Design review of a nanobody against toxin YoeB

The starting design is a nanobody that sits against several strands and neighbouring loops of toxin YoeB from the Patescibacteria group, mainly through CDR2 and CDR3. All structures and binding effects described here come from computation, and none has been measured.

Target sequence: MIVLPLSFRLEKYLVKRGLKTKHQKQVKLLSQNLRHPGLHVERLEPKSLGFYSFRLDRQFRVIFVYLPEENAIQIVDITDHYQK

Starting design: QVQLVESGGGSVQAGGSLRLSCAASGTTSDIYAAGWFRQAPGKEREGVAALFRSSDYSYYADSVKGRFTVSLDNAKNTVYLQMNSLKPEDTALYYCAAQVSRSLGIFDPSVYDYWGQGTQVTVSA

Co-folded model of the target and the binder:
Amino acid sequence: MIVLPLSFRLEKYLVKRGLKTKHQKQVKLLSQNLRHPGLHVERLEPKSLGFYSFRLDRQFRVIFVYLPEENAIQIVDITDHYQK
Amino acid sequence: QVQLVESGGGSVQAGGSLRLSCAASGTTSDIYAAGWFRQAPGKEREGVAALFRSSDYSYYADSVKGRFTVSLDNAKNTVYLQMNSLKPEDTALYYCAAQVSRSLGIFDPSVYDYWGQGTQVTVSA
Repeated sequence: MIVLPLSFRLEKYLVKRGLKTKHQKQVKLLSQNLRHPGLHVERLEPKSLGFYSFRLDRQFRVIFVYLPEENAIQIVDITDHYQK
Repeated sequence: QVQLVESGGGSVQAGGSLRLSCAASGTTSDIYAAGWFRQAPGKEREGVAALFRSSDYSYYADSVKGRFTVSLDNAKNTVYLQMNSLKPEDTALYYCAAQVSRSLGIFDPSVYDYWGQGTQVTVSA
């Protein structure tokens, strides 16, 4: 499973917050095993759109979507909270 | 405050193409997601295509996948909808919309805070 590269905006977001190394670690775990216990993957509302999150640290989560045709993950957002 | 202005609508025969533009102005730095909705006479407004400003990935209604492409030009604060292989059922009033509420409900019109006036697209057989 491939995790697609971050957008420039999301990369800047991580750098500004000192989260780049932690994000790289979590993405490696994600690409190997979606169910790794350190990720705490959750399916998000609305469930019909197929959004998930994984834990980056105690404050931040990464929102992503699975692309079945590419067998890939696209990261959509990185946030310390989100609204449905 | 955000203002959205659509352009590029018109009449075209089936199989043709149109490109819609949506220029955003005002406090555009707060925009989380933008998208295109459409409403045909007698039908409810439906999501067509949308994108999150922070990512490079776009989302499409099943009825337009492979025919329509949404894109963002950050320098111009403009969202485009390239519509190819148009069909008579694509005839509708097309609206650009933007949200600042950070909702994942990208095809739910109720989460969008700002709307354009709409641009008419008419596809004849």

Numbering runs sequentially along each chain, without an antibody scheme. In the binder's CDR2, F52 lies against target F51 and V76, while S54, S55, Y57 and Y59 touch the surrounding surface. Binder Y32 in CDR1 and R102 in CDR3 both engage target D77, and binder L104 covers a hydrophobic patch. Target R9 hydrogen-bonds to the binder's framework N74 and lies near the like charge of binder R53. Every change is made in the binder and compared with the baseline, the best design so far.

Step 1. The changes are S54W+R102T. In CDR2, S54 hydrogen-bonds through its backbone to target S7, bonds to the target's V76 backbone and touches L10. In CDR3, R102 forms a salt bridge with target D77. Predicted affinity is much lower, and no reliable pose emerges. Tryptophan may crowd the serine's site, and threonine cannot supply the charge pair.

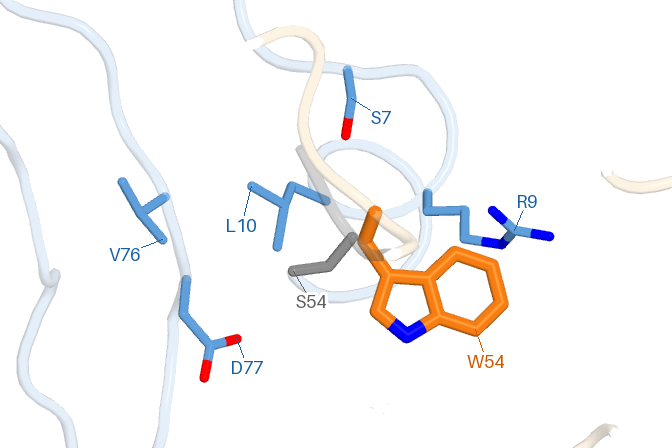
S54W is overlaid on the earlier pose near target S7, L10 and V76, with the old side chain gray, the new one orange and target residues blue. Throughout, dashed lines are the polar contacts of just the one model drawn; a bond that most other predictions lack is treated as absent in the text.

Step 2. F52N+Y57E replaces two CDR2 aromatics: F52 rests on target F51 and V76, and Y57 on target L67 and Q74. The pair is predicted to be strongly deleterious. The model cannot place the binder with confidence, plausibly because polar side chains cover this largely hydrophobic surface poorly.

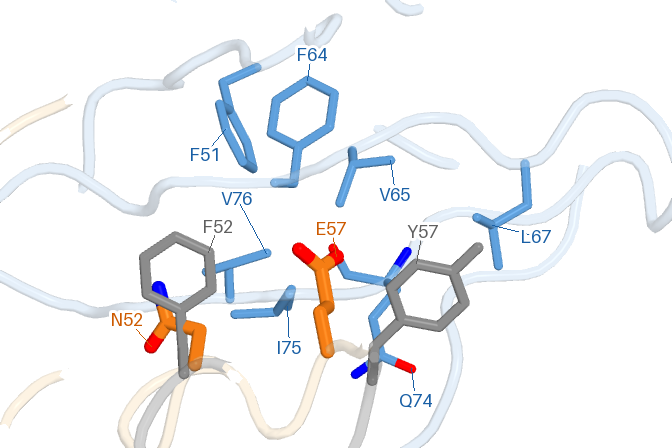
F52N+Y57E is laid onto the earlier pose beside target F51, L67, Q74 and V76.

Step 3. Y57H+L104F alters the ring that meets target L67 and Q74, along with the leucine on target L44, F51 and I63. This variant is predicted to bind far more weakly, and its placement is uncertain. Histidine may cover too little, or phenylalanine may be too bulky.

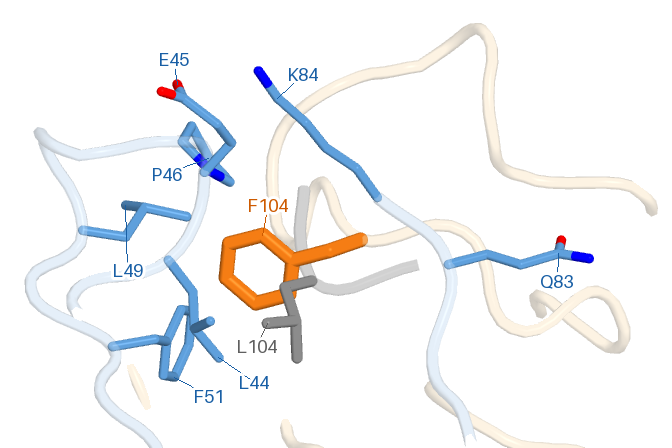
L104F is overlaid on the earlier pose near target L44, P46 and F51.

Step 4. S54A+Y57I+S101L changes the serine beside target S7, L10 and V76, the tyrosine on target L67 and Q74, and a CDR3 serine that grazes target Q83. The result is far inferior by the score, with no dependable pose. Losing a hydroxyl or a ring could matter, but the three effects cannot be separated.

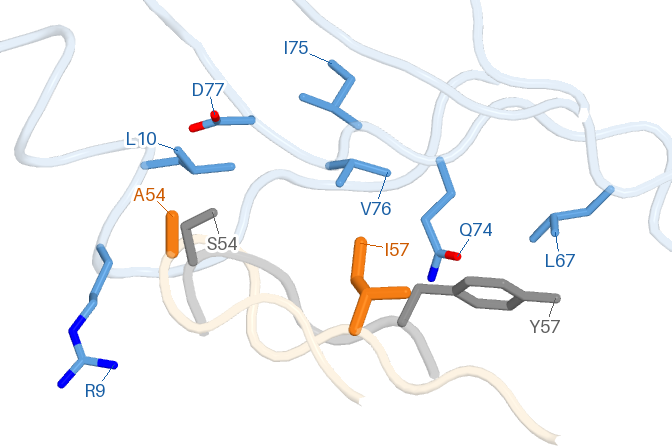
S54A+Y57I is shown with target L10, L67, Q74 and V76.

Step 5. Y32D replaces the CDR1 tyrosine that lies against target D77 and hydrogen-bonds to it. Predicted affinity is sharply lower. No convincing complex forms in the model, probably because a carboxylate both gives up that contact and repels D77.

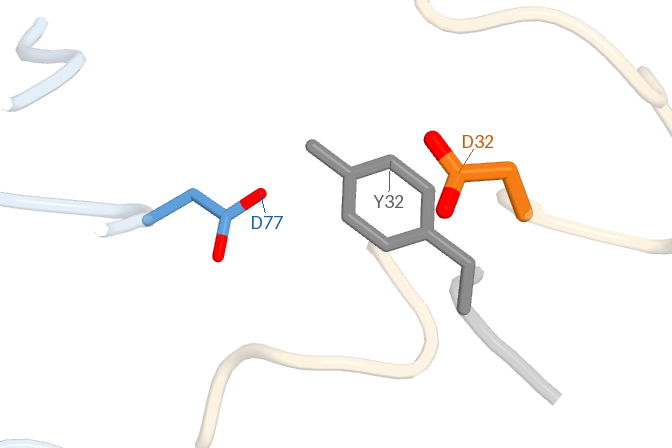
Y32D is shown beside target D77.

Step 6. L104I+G105T changes adjacent CDR3 residues. L104 contacts target L44, F51 and I63, while G105 only brushes target P46 and L49. The pair is predicted to be beneficial and becomes the baseline. I104 keeps L44 and F51 but loses I63, and T105 now rests on P46. Binder Y57 trades target L67 for F51, which binder Y59 leaves. Covering the proline may help, though neither change is isolated.

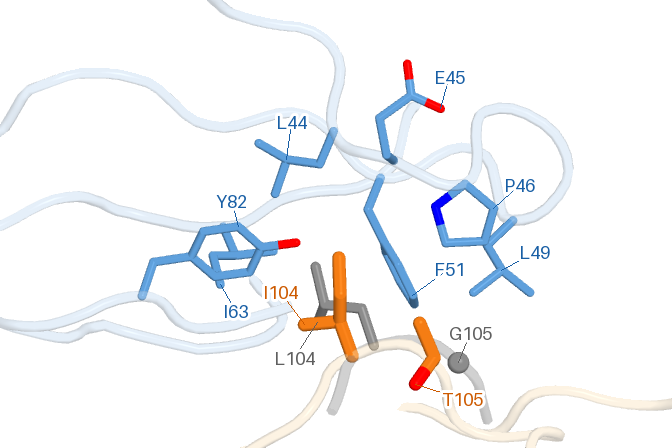
L104I+G105T is shown with target L44, P46, F51 and I63.

Step 7. The changes are S55F+Y57Q+S103Q. S55 touches target V76 and hydrogen-bonds to its backbone, Y57 now spans target F51, V65, Q74 and V76, and S103 in CDR3 has no lasting contact. The variant is predicted to bind much more weakly and has no trustworthy pose. Crowding at 55 or lost aromatic packing at 57 could be responsible.

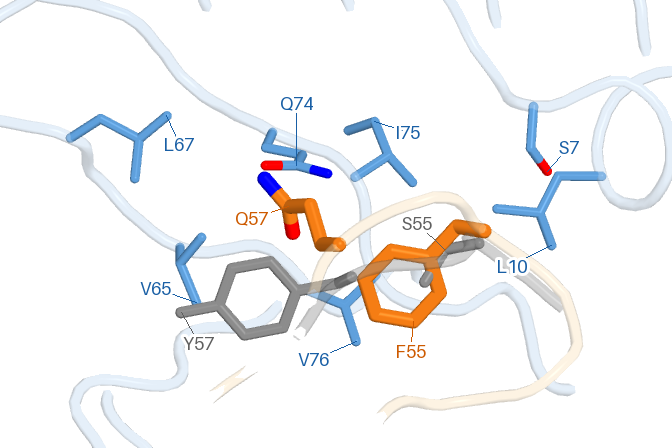
S55F+Y57Q is laid onto the earlier pose near target V65, Q74 and V76.

Step 8. S103Y alone enlarges the CDR3 serine that makes no consistent contact with the target. It is predicted to be strongly deleterious, leaving the pose unresolved. The contacts offer no explanation, although a large ring might disturb the loop between binder R102 and I104.

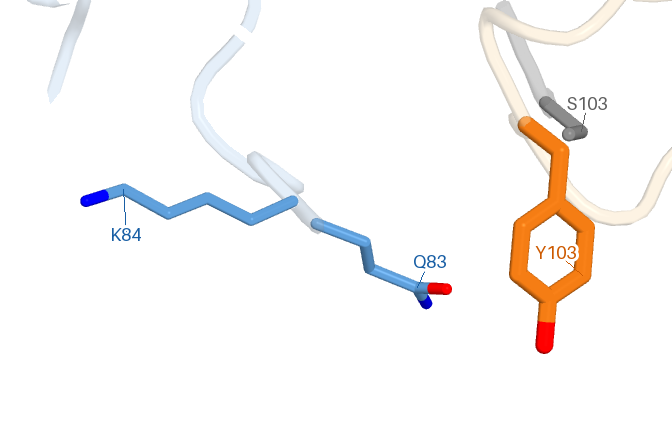
S103Y is shown with target Q83 and K84.

Step 9. T105W puts a large ring where threonine touches target P46. Predicted affinity is higher, and the change is carried forward. W105 lies against target E45, P46 and K84 and hydrogen-bonds to the backbones of E45 and K84. The broad indole probably covers more of this loop surface than threonine can.

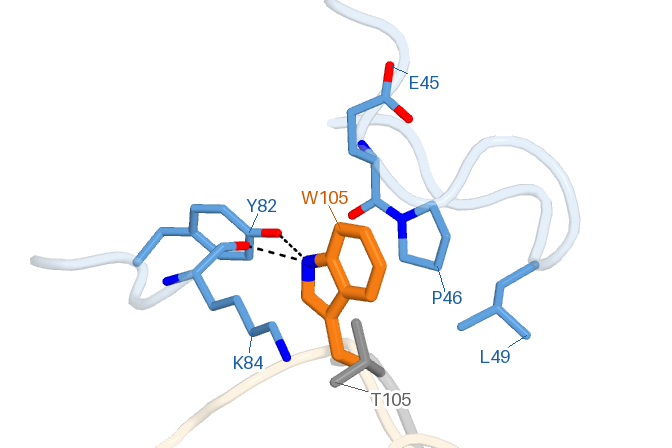
T105W is shown with target E45, P46 and K84.

Step 10. Y32R offers a positive charge in place of the tyrosine bonded to target D77. It is far inferior by the score. Yet R32 forms a salt bridge with D77, and binder R102, I104 and W105 gain contacts with target T79, I63 and Y82, respectively. These additions do not explain the loss; the tyrosine's ring may simply fit the site better.

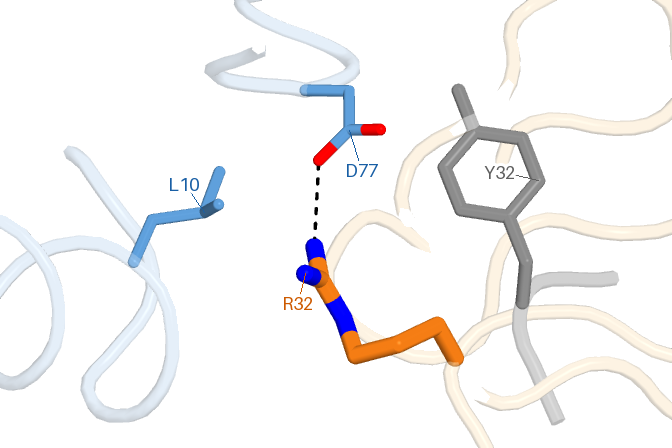
Y32R is shown with target L10 and D77.

Step 11. Y32W+S55G replaces the tyrosine on target D77 and the serine bonded to the target's V76 backbone. The pair is predicted to bind far more weakly, with no settled pose. Both hydroxyls disappear, and glycine may also loosen CDR2.

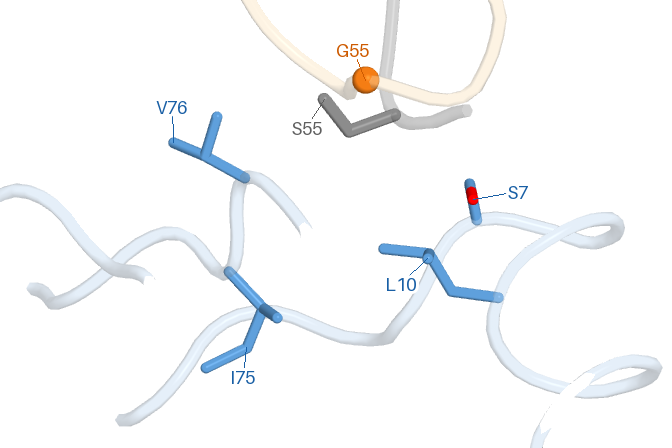
S55G is overlaid on the earlier pose near target S7, L10 and V76.

Step 12. W105M exchanges the indole on target E45, P46 and K84 for a flexible chain. Predicted affinity is lower, so tryptophan stays. M105 retains only P46 and makes neither backbone hydrogen bond, suggesting that hydrophobicity alone cannot match the indole's breadth and polar contacts.

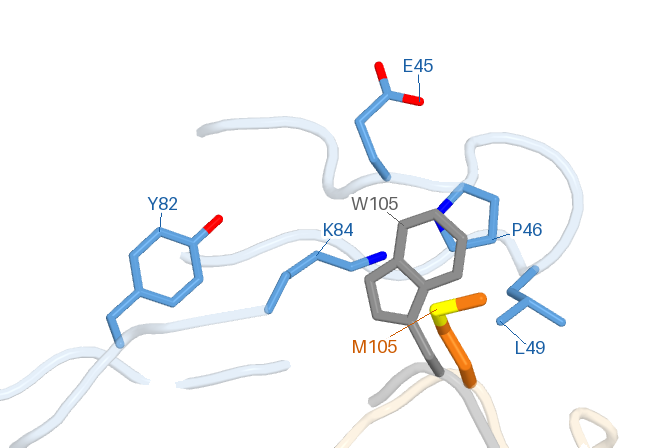
W105M is shown with target E45, P46 and K84.

Step 13. R53V+Y59N+I104L combines two CDR2 changes with a return to leucine in CDR3. R53 hydrogen-bonds through its backbone to target R9 while placing a like charge nearby. Y59 now touches target L49, and I104 meets target L44, F51 and Y82. The combination is predicted to bind much more tightly and becomes the baseline. V53 and N59 only skim R9 and L49, L104 reaches target I63 in place of Y82, and binder I106 and F107 settle onto L49. Binder S54 loses hydrogen bonds to target D77 and the V76 backbone, and W105 loses its bond to target E45. Relieved repulsion and better hydrophobic packing may outweigh those losses, but no single change can take the credit.

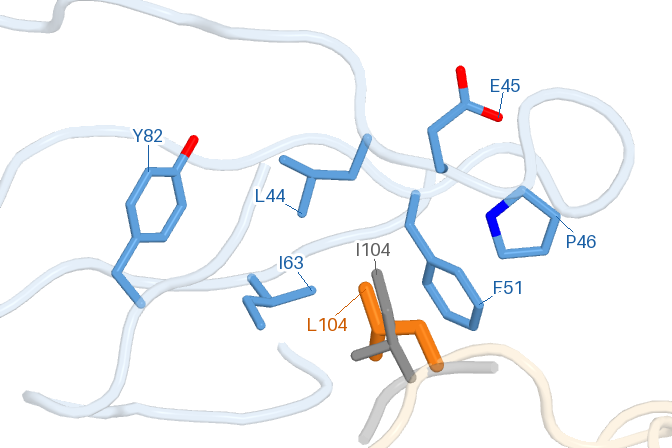
I104L is shown with target L44, F51, I63 and Y82.

Step 14. S55E+R102Q+S103T changes the serine on target V76, the arginine bonded to target D77 and T79, and the CDR3 serine with no stable partner. Predicted affinity is far lower, and the binder's position is uncertain. Adding an acid while removing a positive charge probably suits the region around D77 poorly.

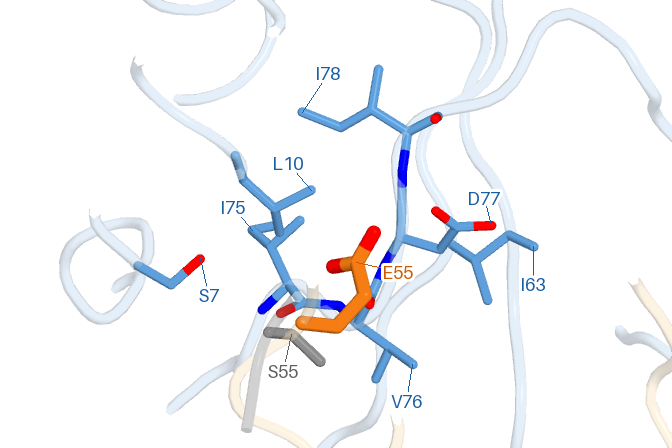
S55E is laid onto the earlier pose near target V76 and D77.

Step 15. Y32R+A34L alters two CDR1 residues, the tyrosine on target D77 and an alanine with no regular target contact. The pair is predicted to be deleterious. Neither new side chain holds on to the target, so the tyrosine's interaction appears to go unreplaced.

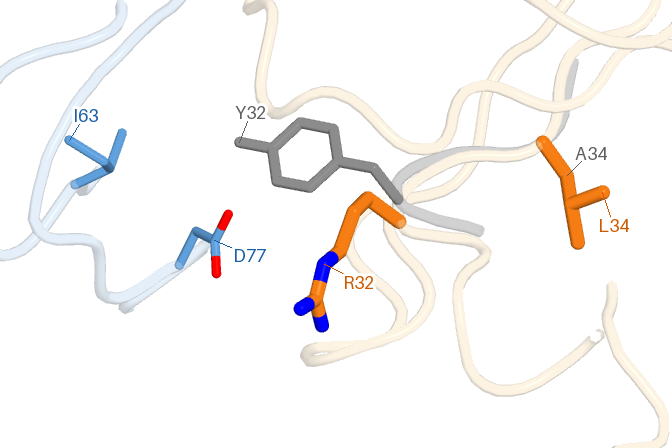
Y32R+A34L is shown with target I63 and D77.

Step 16. Y57L+L104V shrinks the residue spanning target F51, V65, Q74 and V76 and the one covering target L44, F51 and I63. The variant is far inferior by the score and cannot be reliably placed. Both replacements are hydrophobic, but they may lack the necessary reach.

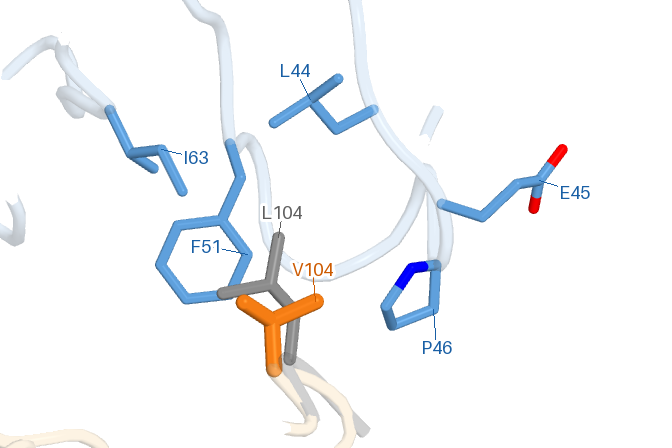
L104V is overlaid on the earlier pose near target L44, F51 and I63.

Step 17. Y32R, alone on the current baseline, again replaces the tyrosine bonded to target D77. It is predicted to bind more weakly. R32 finds no persistent partner here. Arginine thus trails tyrosine with or without a salt bridge, suggesting that ring packing and a well-placed hydroxyl matter more than charge.

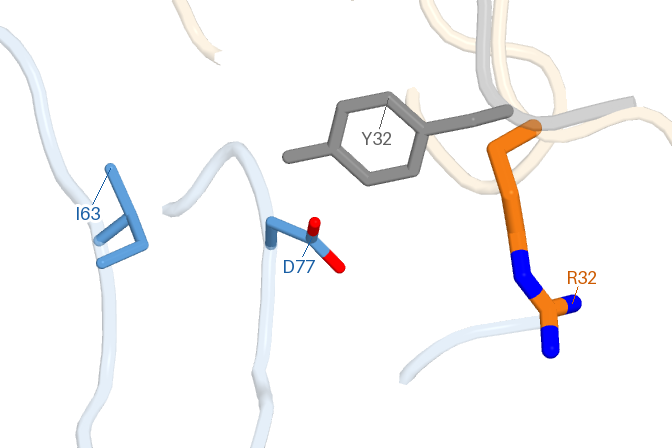
Y32R is shown with target I63 and D77.

Step 18. S55Y enlarges the serine that sits against target V76 and bonds to its backbone. Predicted affinity is much lower, and no credible pose remains. Tyrosine probably cannot bring its hydroxyl to the same spot without crowding the strand.

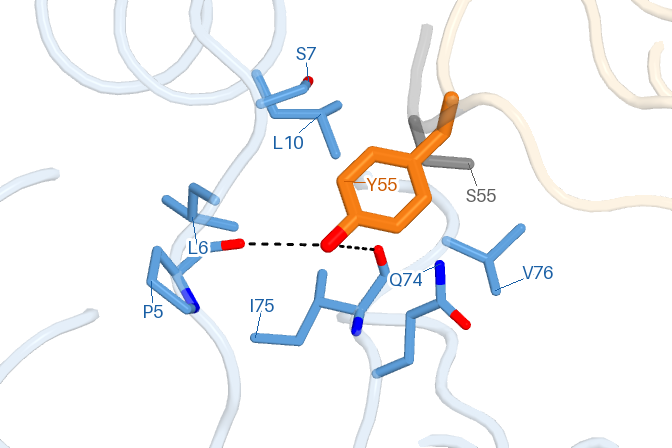
S55Y is shown with target S7, L10, Q74 and V76.

Step 19. Y32G+Y57A removes the rings on target D77 and on target F51, V65, Q74 and V76. This is predicted to be strongly deleterious. G32 has no sustained contact, and A57 keeps only Q74 and V76. Lost coverage at either site, or both, is the likely cause.

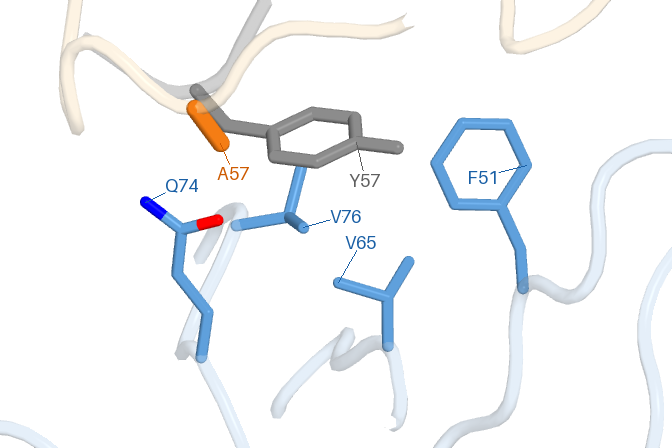
Y57A is shown with target F51, V65, Q74 and V76.

The best design overall is the baseline from step 13, which differs from the start by R53V+Y59N+G105W. Its modelled interface is confident, and it is predicted to bind much more tightly than the starting design.

Final design: QVQLVESGGGSVQAGGSLRLSCAASGTTSDIYAAGWFRQAPGKEREGVAALFVSSDYSNYADSVKGRFTVSLDNAKNTVYLQMNSLKPEDTALYYCAAQVSRSLWIFDPSVYDYWGQGTQVTVSA

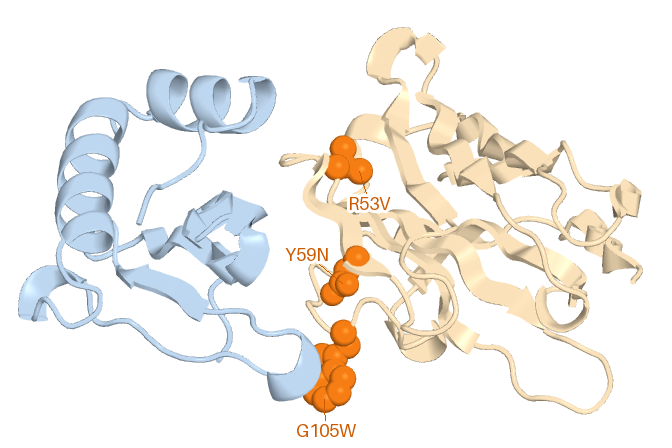
The final complex shows the target in pale blue and the binder in pale orange, with side chains that differ from the start as orange spheres.

For this target, the predictions favor broad hydrophobic coverage around F51 and V76, supplied by binder aromatics F52 and Y57 and by L104, which also reaches target L44 and I63. Target D77 is best served by a tyrosine at binder 32 and an arginine at 102. Small serines at binder 54 and 55 suit the surface by target S7, L10 and V76, and binder N74 bonds to target R9. Tryptophan is the preferred residue for binder 105, over target E45 and P46, while binder I106 and F107 cover target L49. An uncharged residue at binder 53 and asparagine at 59 are favored as part of a combination. The evidence for binder 52, 54, 57, 102 and 104 likewise comes only from grouped changes. The clearest things to avoid are a charge of either sign at binder 32, a bulky ring at 55 or 103, and trading the indole at 105 for a smaller side chain.